# Shaping a minibinder against Streptomyces MbtH

The target, an MbtH protein from Streptomyces: MDENTRYQVLRNDEEQYSLWPADIEVPAGWQPVGKEGTEAECSAYVDEVWTDMRPKSLRERMENAGA

The starting minibinder, 94 residues long: SKEAKRFIRFLRANRGNKKLVKRLVKKELKKLIKEAKGNPLAQFNAKRLLRYVESIGDDEEPSEEQAETLIESFENIYEKGFEAEEEFLARLAR

Structure prediction before any mutation:
Amino acid sequence: MDENTRYQVLRNDEEQYSLWPADIEVPAGWQPVGKEGTEAECSAYVDEVWTDMRPKSLRERMENAGA
Amino acid sequence: SKEAKRFIRFLRANRGNKKLVKRLVKKELKKLIKEAKGNPLAQFNAKRLLRYVESIGDDEEPSEEQAETLIESFENIYEKGFEAEEEFLARLAR
């Protein structure tokens, strides 16, 4: 990873996150969340906000399937 | 890819064997990280899922919730990562 590359944080419809170069067009299926910085800064942000690894569709299914 | 779909179907058919699911997903993630060089979406998500599976512990059986998380998140590496990046790169090449 080039530490001089500026990254942005993306989020998909399963509320999963990833990093993407900030100056490149965002791929379909992903949306910017508004966080940019170095790879380390963006990764730390993801560590703070992505605390439930379950994809959204799984999380909702489990919440609706109560005992 | 048909190979990835077949592997995912195998995981789902064997999801009751949670230790097997953990072992197979972990092994396959290590391969994907090598193959995903230059694919930021797939590589970031593969590395993150690998960290998750390693947090469970080598000798511990994952919970049903953890096994489902592994299977669904692994599938999304292909659908949301590799396939999205392939379509993006294909669009740039046109």

The site combines a largely hydrophobic surface around target Tyr17, Leu19 and Trp20 with a loop carrying Trp50, Met53 and Pro55. Charged target residues, including Asp13, Asp47 and Arg61, lie nearby. The binder meets this surface with helices 3 and 4.

All structures here are computer models, and effects on binding are predicted from them rather than measured. Each mutant is made from and compared with the working design, the best so far.

## The contacts around target Trp50 and Met53

The first mutant has glutamine in place of both Arg48 and Glu72, and phenylalanine in place of Tyr52. Binder Arg48 forms a salt bridge with target Asp47, hydrogen-bonds to the Trp50 backbone and lies against Trp50 and Met53. Binder Tyr52 also touches Met53, while binder Glu72 meets target Pro55 and Leu58 and pairs with Arg61. Predicted binding is reduced. The glutamines still touch the target but cannot form salt bridges, a likely cost.

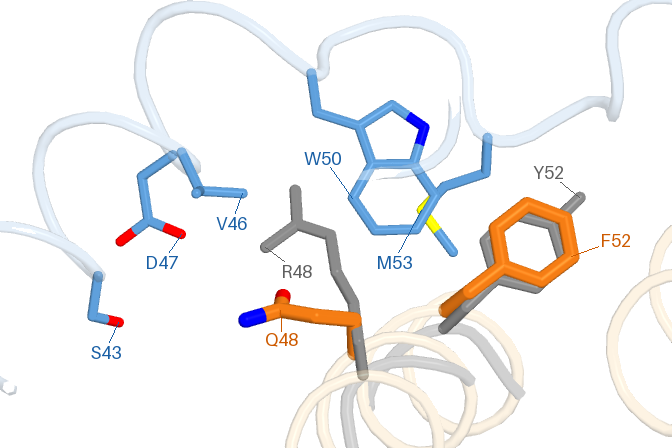
Glutamine in place of Arg48 and phenylalanine in place of Tyr52 near target Asp47, Trp50 and Met53, with old side chains gray, new ones orange and target residues blue. Dashes in these pictures mark polar contacts in a single prediction; only those that persist from model to model count as bonds in the text.

Lysine in place of Arg48 comes with threonine in place of Asn76, which hydrogen-bonds to target Gln16. The pair is expected to reduce affinity. Threonine keeps that bond and lysine still pairs with target Asp47, but the Trp50 backbone bond is lost. Charge alone may not replace arginine's branched hydrogen-bonding group, though either substitution could be responsible.

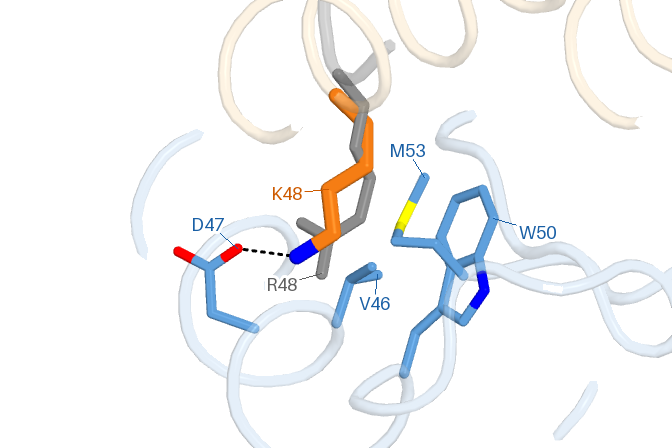
Lysine in place of Arg48, beside target Asp47, Trp50 and Met53.

## Across helices 3 and 4

Next come arginine in place of Tyr52, the neighbor of target Met53, and leucine in place of Lys80. This lysine pairs with target Asp13, rests on Trp30 and makes a backbone hydrogen bond to it. Predicted binding is greatly reduced. No reliable bound arrangement emerges, so contacts cannot explain the result.

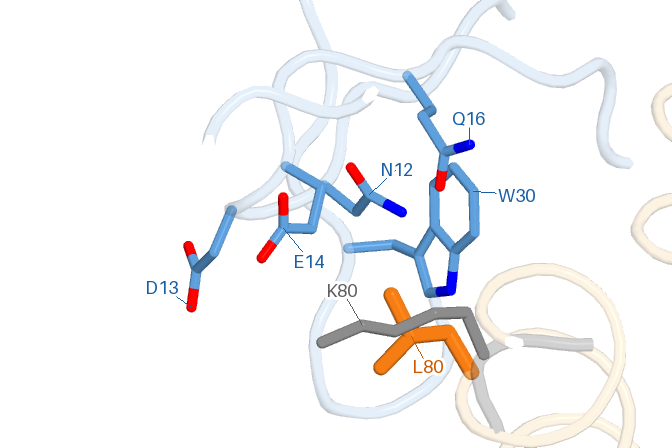
Leucine in place of Lys80, with target Asp13 and Trp30.

Another mutant carries valine in place of Leu41, which touches target Trp20 and Trp30, and isoleucine in place of Glu65, which pairs with target Arg54 and touches Met62. This is expected to reduce affinity sharply. Isoleucine lies against target Arg54, Leu58 and Met62, but valine only grazes the target. The binder shifts and loses contacts with target Tyr17, suggesting that leucine's longer reach helps seat helix 3.

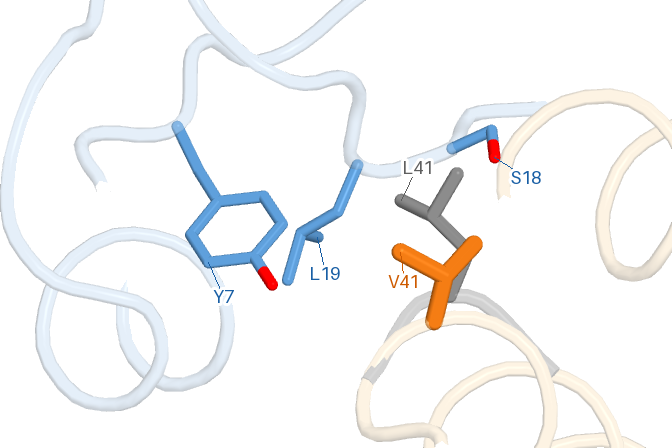
Valine in place of Leu41 near target Tyr7, Ser18 and Leu19, with the old binder overlaid on the new pose.

Methionine in place of Phe44 is combined with isoleucine in place of Leu49 and tyrosine in place of Ala84. The phenylalanine sits against target Tyr17, Ser18, Leu19 and Val46, whereas the other two hardly reach the target. Predicted binding is much reduced, and the binder cannot be placed with confidence. Losing a well-packed ring is one plausible cause, and crowding by the tyrosine is another.

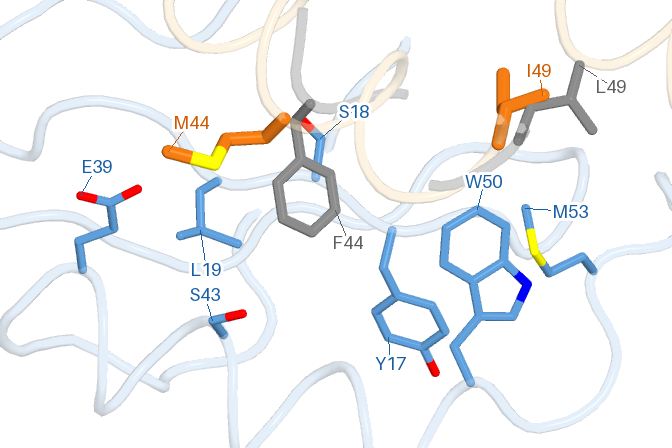
Methionine in place of Phe44 and isoleucine in place of Leu49, with target Tyr17, Leu19 and Met53.

Asparagine in place of Lys80, the partner of target Asp13 and Trp30, is tested alone. Here predicted binding is strongly reduced. The backbone bond to Trp30 survives, but the salt bridge and packing disappear. Binder Asn76 also loses its bond to target Gln16, and binder Phe88 its contact with target Pro27. The long, positive side chain probably steadies this part of helix 4.

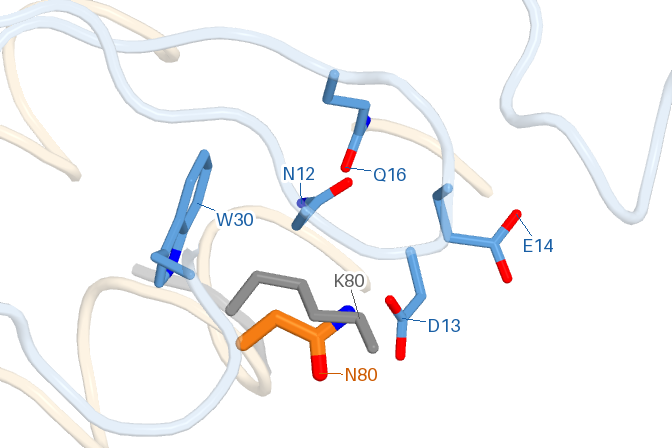
Asparagine in place of Lys80, near target Asp13, Gln16 and Trp30.

Farther along, histidine in place of Glu85 accompanies asparagine in place of Phe88. The glutamate just brushes target Trp20, while the phenylalanine covers Trp20, Ile24, Glu25 and Pro27. Predicted binding is essentially unchanged, and neither substitution is kept. Histidine now rests on Trp20, and asparagine touches Pro27 and hydrogen-bonds to the Glu25 backbone, perhaps offsetting the lost ring.

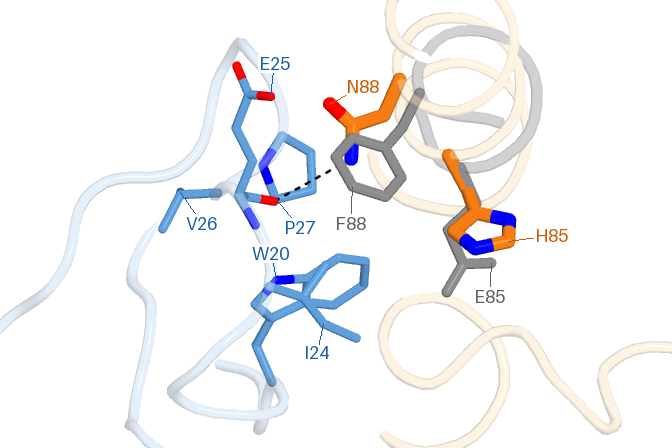
Histidine in place of Glu85 and asparagine in place of Phe88, by target Trp20, Glu25 and Pro27.

Lysine in place of Ser73 changes a residue in light contact with target Gln16, Met53 and Pro55. It is expected to reduce affinity greatly. The lysine settles against target Trp50, Met53 and Pro55, while binder Arg48 loses its Trp50 backbone bond and Met53 contact. The longer side chain appears to compete with the arginine for space.

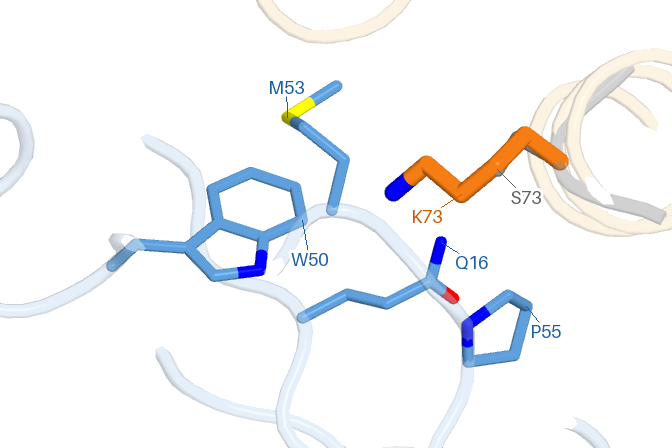
Lysine in place of Ser73, among target Trp50, Met53 and Pro55.

## The surface around target Trp20

Still on the starting design, tyrosine goes in place of Pro40, which touches target Trp20. Predicted binding is improved, and this mutant becomes the working design. The tyrosine reaches target Tyr7 and Pro21 as well as Trp20, while binder Lys80 trades its Trp30 packing for target Asn12 and Glu14. A broad aromatic face likely suits the cluster of rings around Trp20.

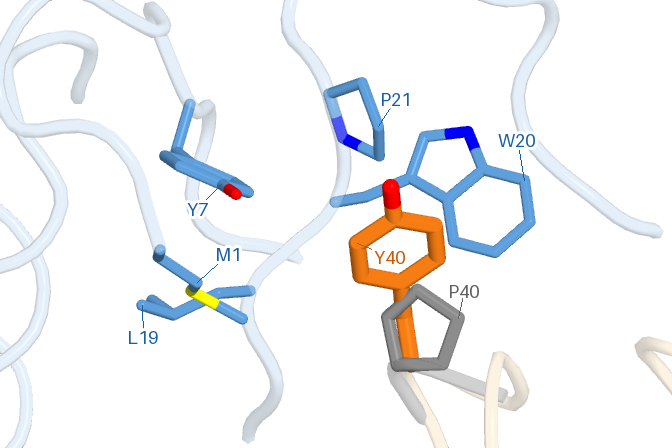
Tyrosine in place of Pro40, with target Tyr7, Trp20 and Pro21.

Valine in place of Tyr40 alters the residue spanning that cluster. The substitution is expected to reduce affinity, so tyrosine stays. Valine touches only target Trp20, as proline did, which suggests that reach matters here beyond simple hydrophobicity.

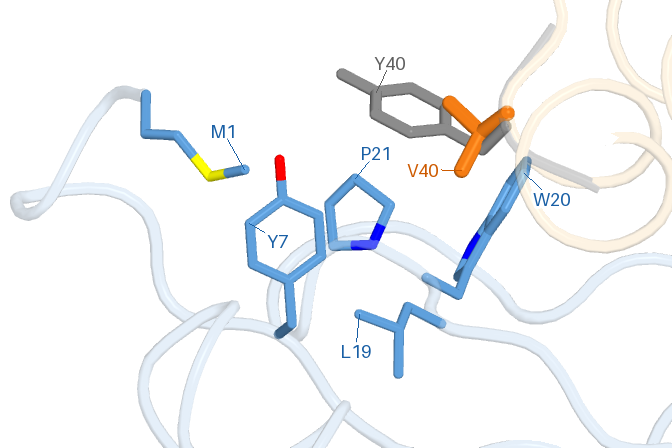
Valine in place of Tyr40, with target Tyr7, Trp20 and Pro21.

## From target Met53 to Arg61

Tryptophan in place of Tyr52 enlarges the ring lying on target Met53. It leaves predicted binding about unchanged and is not carried forward. Tryptophan contacts the same methionine and finds no new partner, so its extra surface seems to add little.

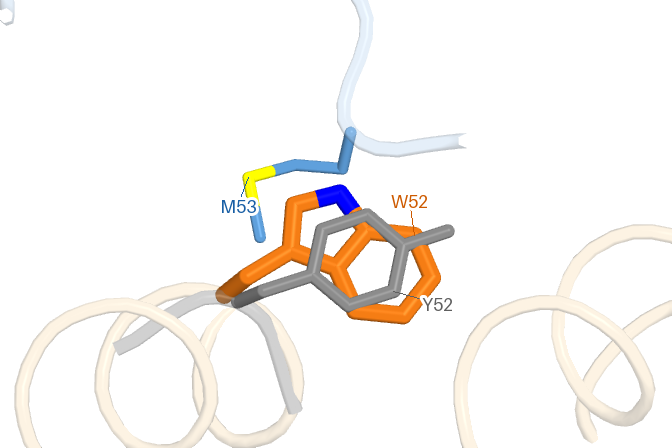
Tryptophan in place of Tyr52, beside target Met53.

Aspartate in place of Glu72 is paired with glutamine in place of Arg94. In the working design, the glutamate touches target Leu58 and pairs with Arg61, while binder Arg94 has no lasting contact. The pair is expected to enhance affinity, and both substitutions are kept. Aspartate retains the salt bridge and rests on target Pro55, while glutamine stays unengaged. The shorter acid may hold its charge with less flexibility, though its contribution is not isolated.

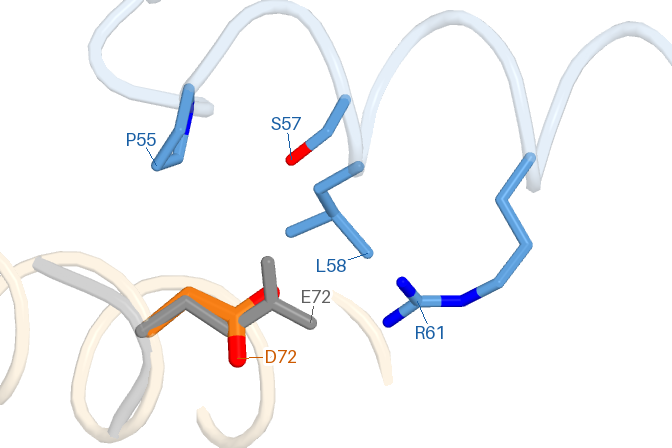
Aspartate in place of Glu72, near target Pro55, Leu58 and Arg61.

## The center and flanks of the interface

The next mutant has serine in place of Tyr40 and lysine in place of both Leu41 and Arg48. The tyrosine and leucine cover the region around target Trp20, while the arginine engages target Asp47, Trp50 and Met53. Predicted binding is severely reduced. There is no trustworthy complex to inspect, but polar side chains would plausibly fit poorly against the target's rings.

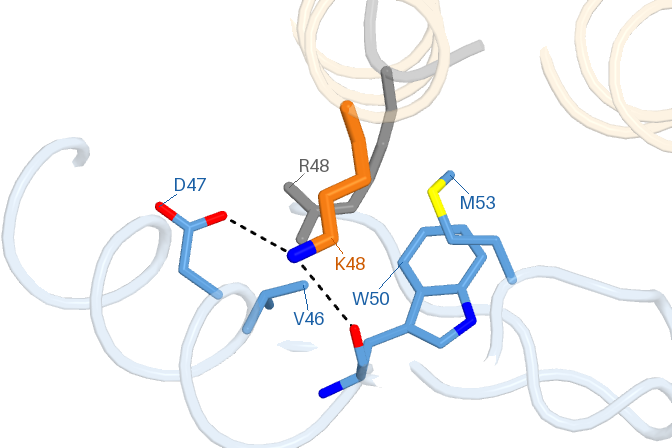
Lysine in place of Arg48, with target Val46, Asp47, Trp50 and Met53.

Arginine in place of Lys31, valine in place of Glu65 and methionine in place of Glu85 arrive together. The lysine has no stable target partner. Binder Glu65 pairs with target Arg54 and touches Met62, and binder Glu85 now lies on target Trp20. Predicted binding is improved, and all three join the working design. Valine and methionine keep those packing partners, although the salt bridge goes, and the new arginine makes no steady contact. Binder Tyr40 gains a backbone hydrogen bond to target Ser18. Nonpolar side chains may suit these flanks because they cost less to remove from water than glutamate does.

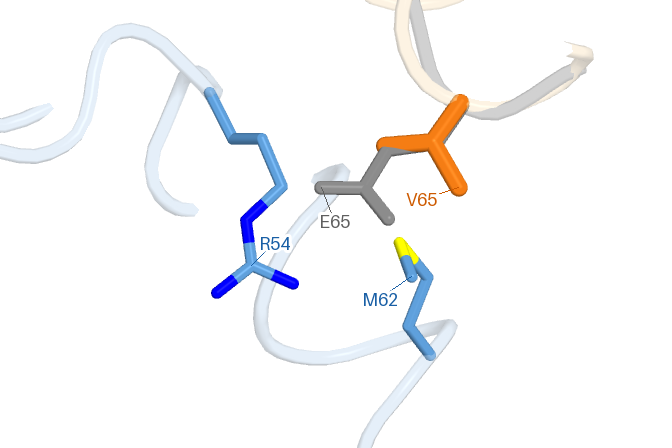
Valine in place of Glu65, beside target Arg54 and Met62.

Alanine in place of Asn45, which hydrogen-bonds to the target Tyr17 backbone, comes with serine in place of Phe88, the ring over target Trp20, Ile24, Glu25 and Pro27. Together they are expected to reduce affinity greatly. Neither new residue holds a contact, and binder Asn76 loses its bond to target Gln16. Since Phe88 was replaceable earlier, suspicion falls on losing Asn45, but serine also lacks the contacts that asparagine made at position 88.

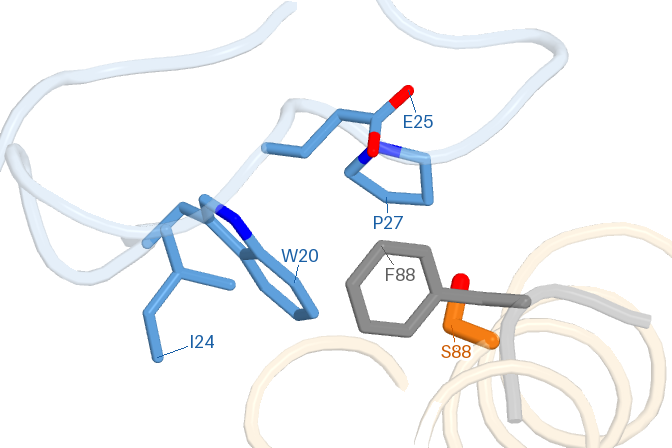
Serine in place of Phe88, with target Trp20, Ile24, Glu25 and Pro27.

Phenylalanine in place of Thr69 changes another neighbor of target Met53. Predicted binding is sharply reduced. The ring reaches target Met53, Arg54 and Pro55, but binder Arg48 and Tyr52 lose Met53, and binder Val65 loses Arg54. Its bulk probably displaces neighbors that were already well placed.

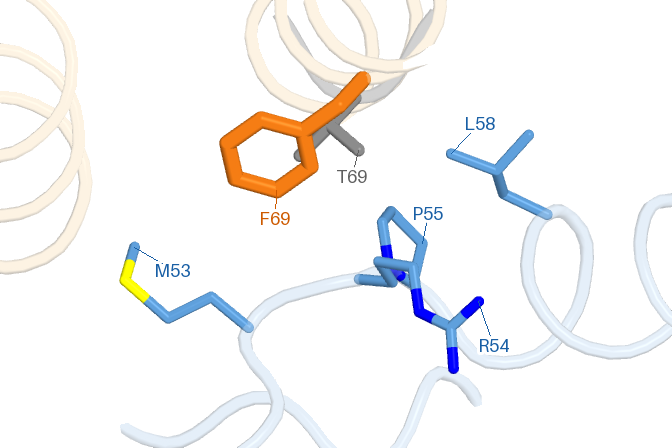
Phenylalanine in place of Thr69, near target Met53, Arg54 and Pro55.

## The whole interface

The best design carries Arg31, Tyr40, Val65, Asp72, Met85 and Gln94. Its predicted binding is greatly improved over the start, and its interface is modelled with confidence.

Its sequence: SKEAKRFIRFLRANRGNKKLVKRLVKKELKRLIKEAKGNYLAQFNAKRLLRYVESIGDDEEPSEVQAETLIDSFENIYEKGFEAMEEFLARLAQ

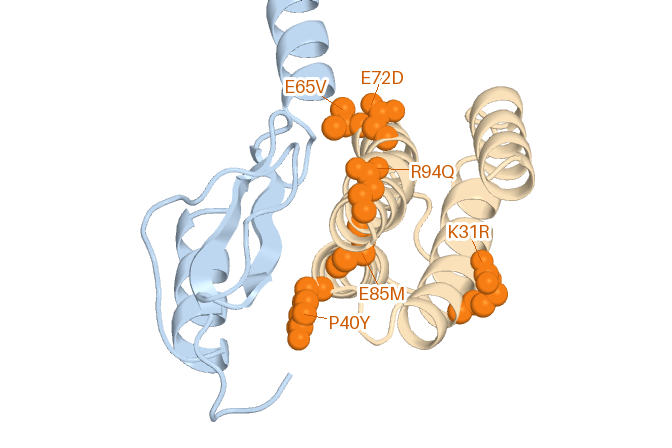
The final complex, with the target pale blue, the binder pale orange and side chains that differ from the start as orange spheres.

On binder helix 3, the predictions favor a broad aromatic at 40, leucine at 41 and phenylalanine at 44 to cover the surface around target Leu19 and Trp20. They also favor asparagine at 45 for the target Tyr17 backbone and arginine at 48 for target Asp47 and Trp50. Position 52 accepts tyrosine or tryptophan against target Met53.

On helix 4, they favor a short acid at 72 facing target Arg61, a hydrogen-bonding residue at 76 for Gln16, and lysine at 80 for Asp13. Valine at 65 and methionine at 85 suit the flanks, along with a residue at 88 that still reaches the target. Only the preferences at 40, 52 and 80 among these rest on single substitutions, so the others are less certain.

The predictions argue against removing the charges at binder positions 48 and 80, or making the hydrophobic face of helix 3 smaller or more polar. They also disfavor bulk at 69 and 73, where new contacts around target Met53 come at the expense of existing ones.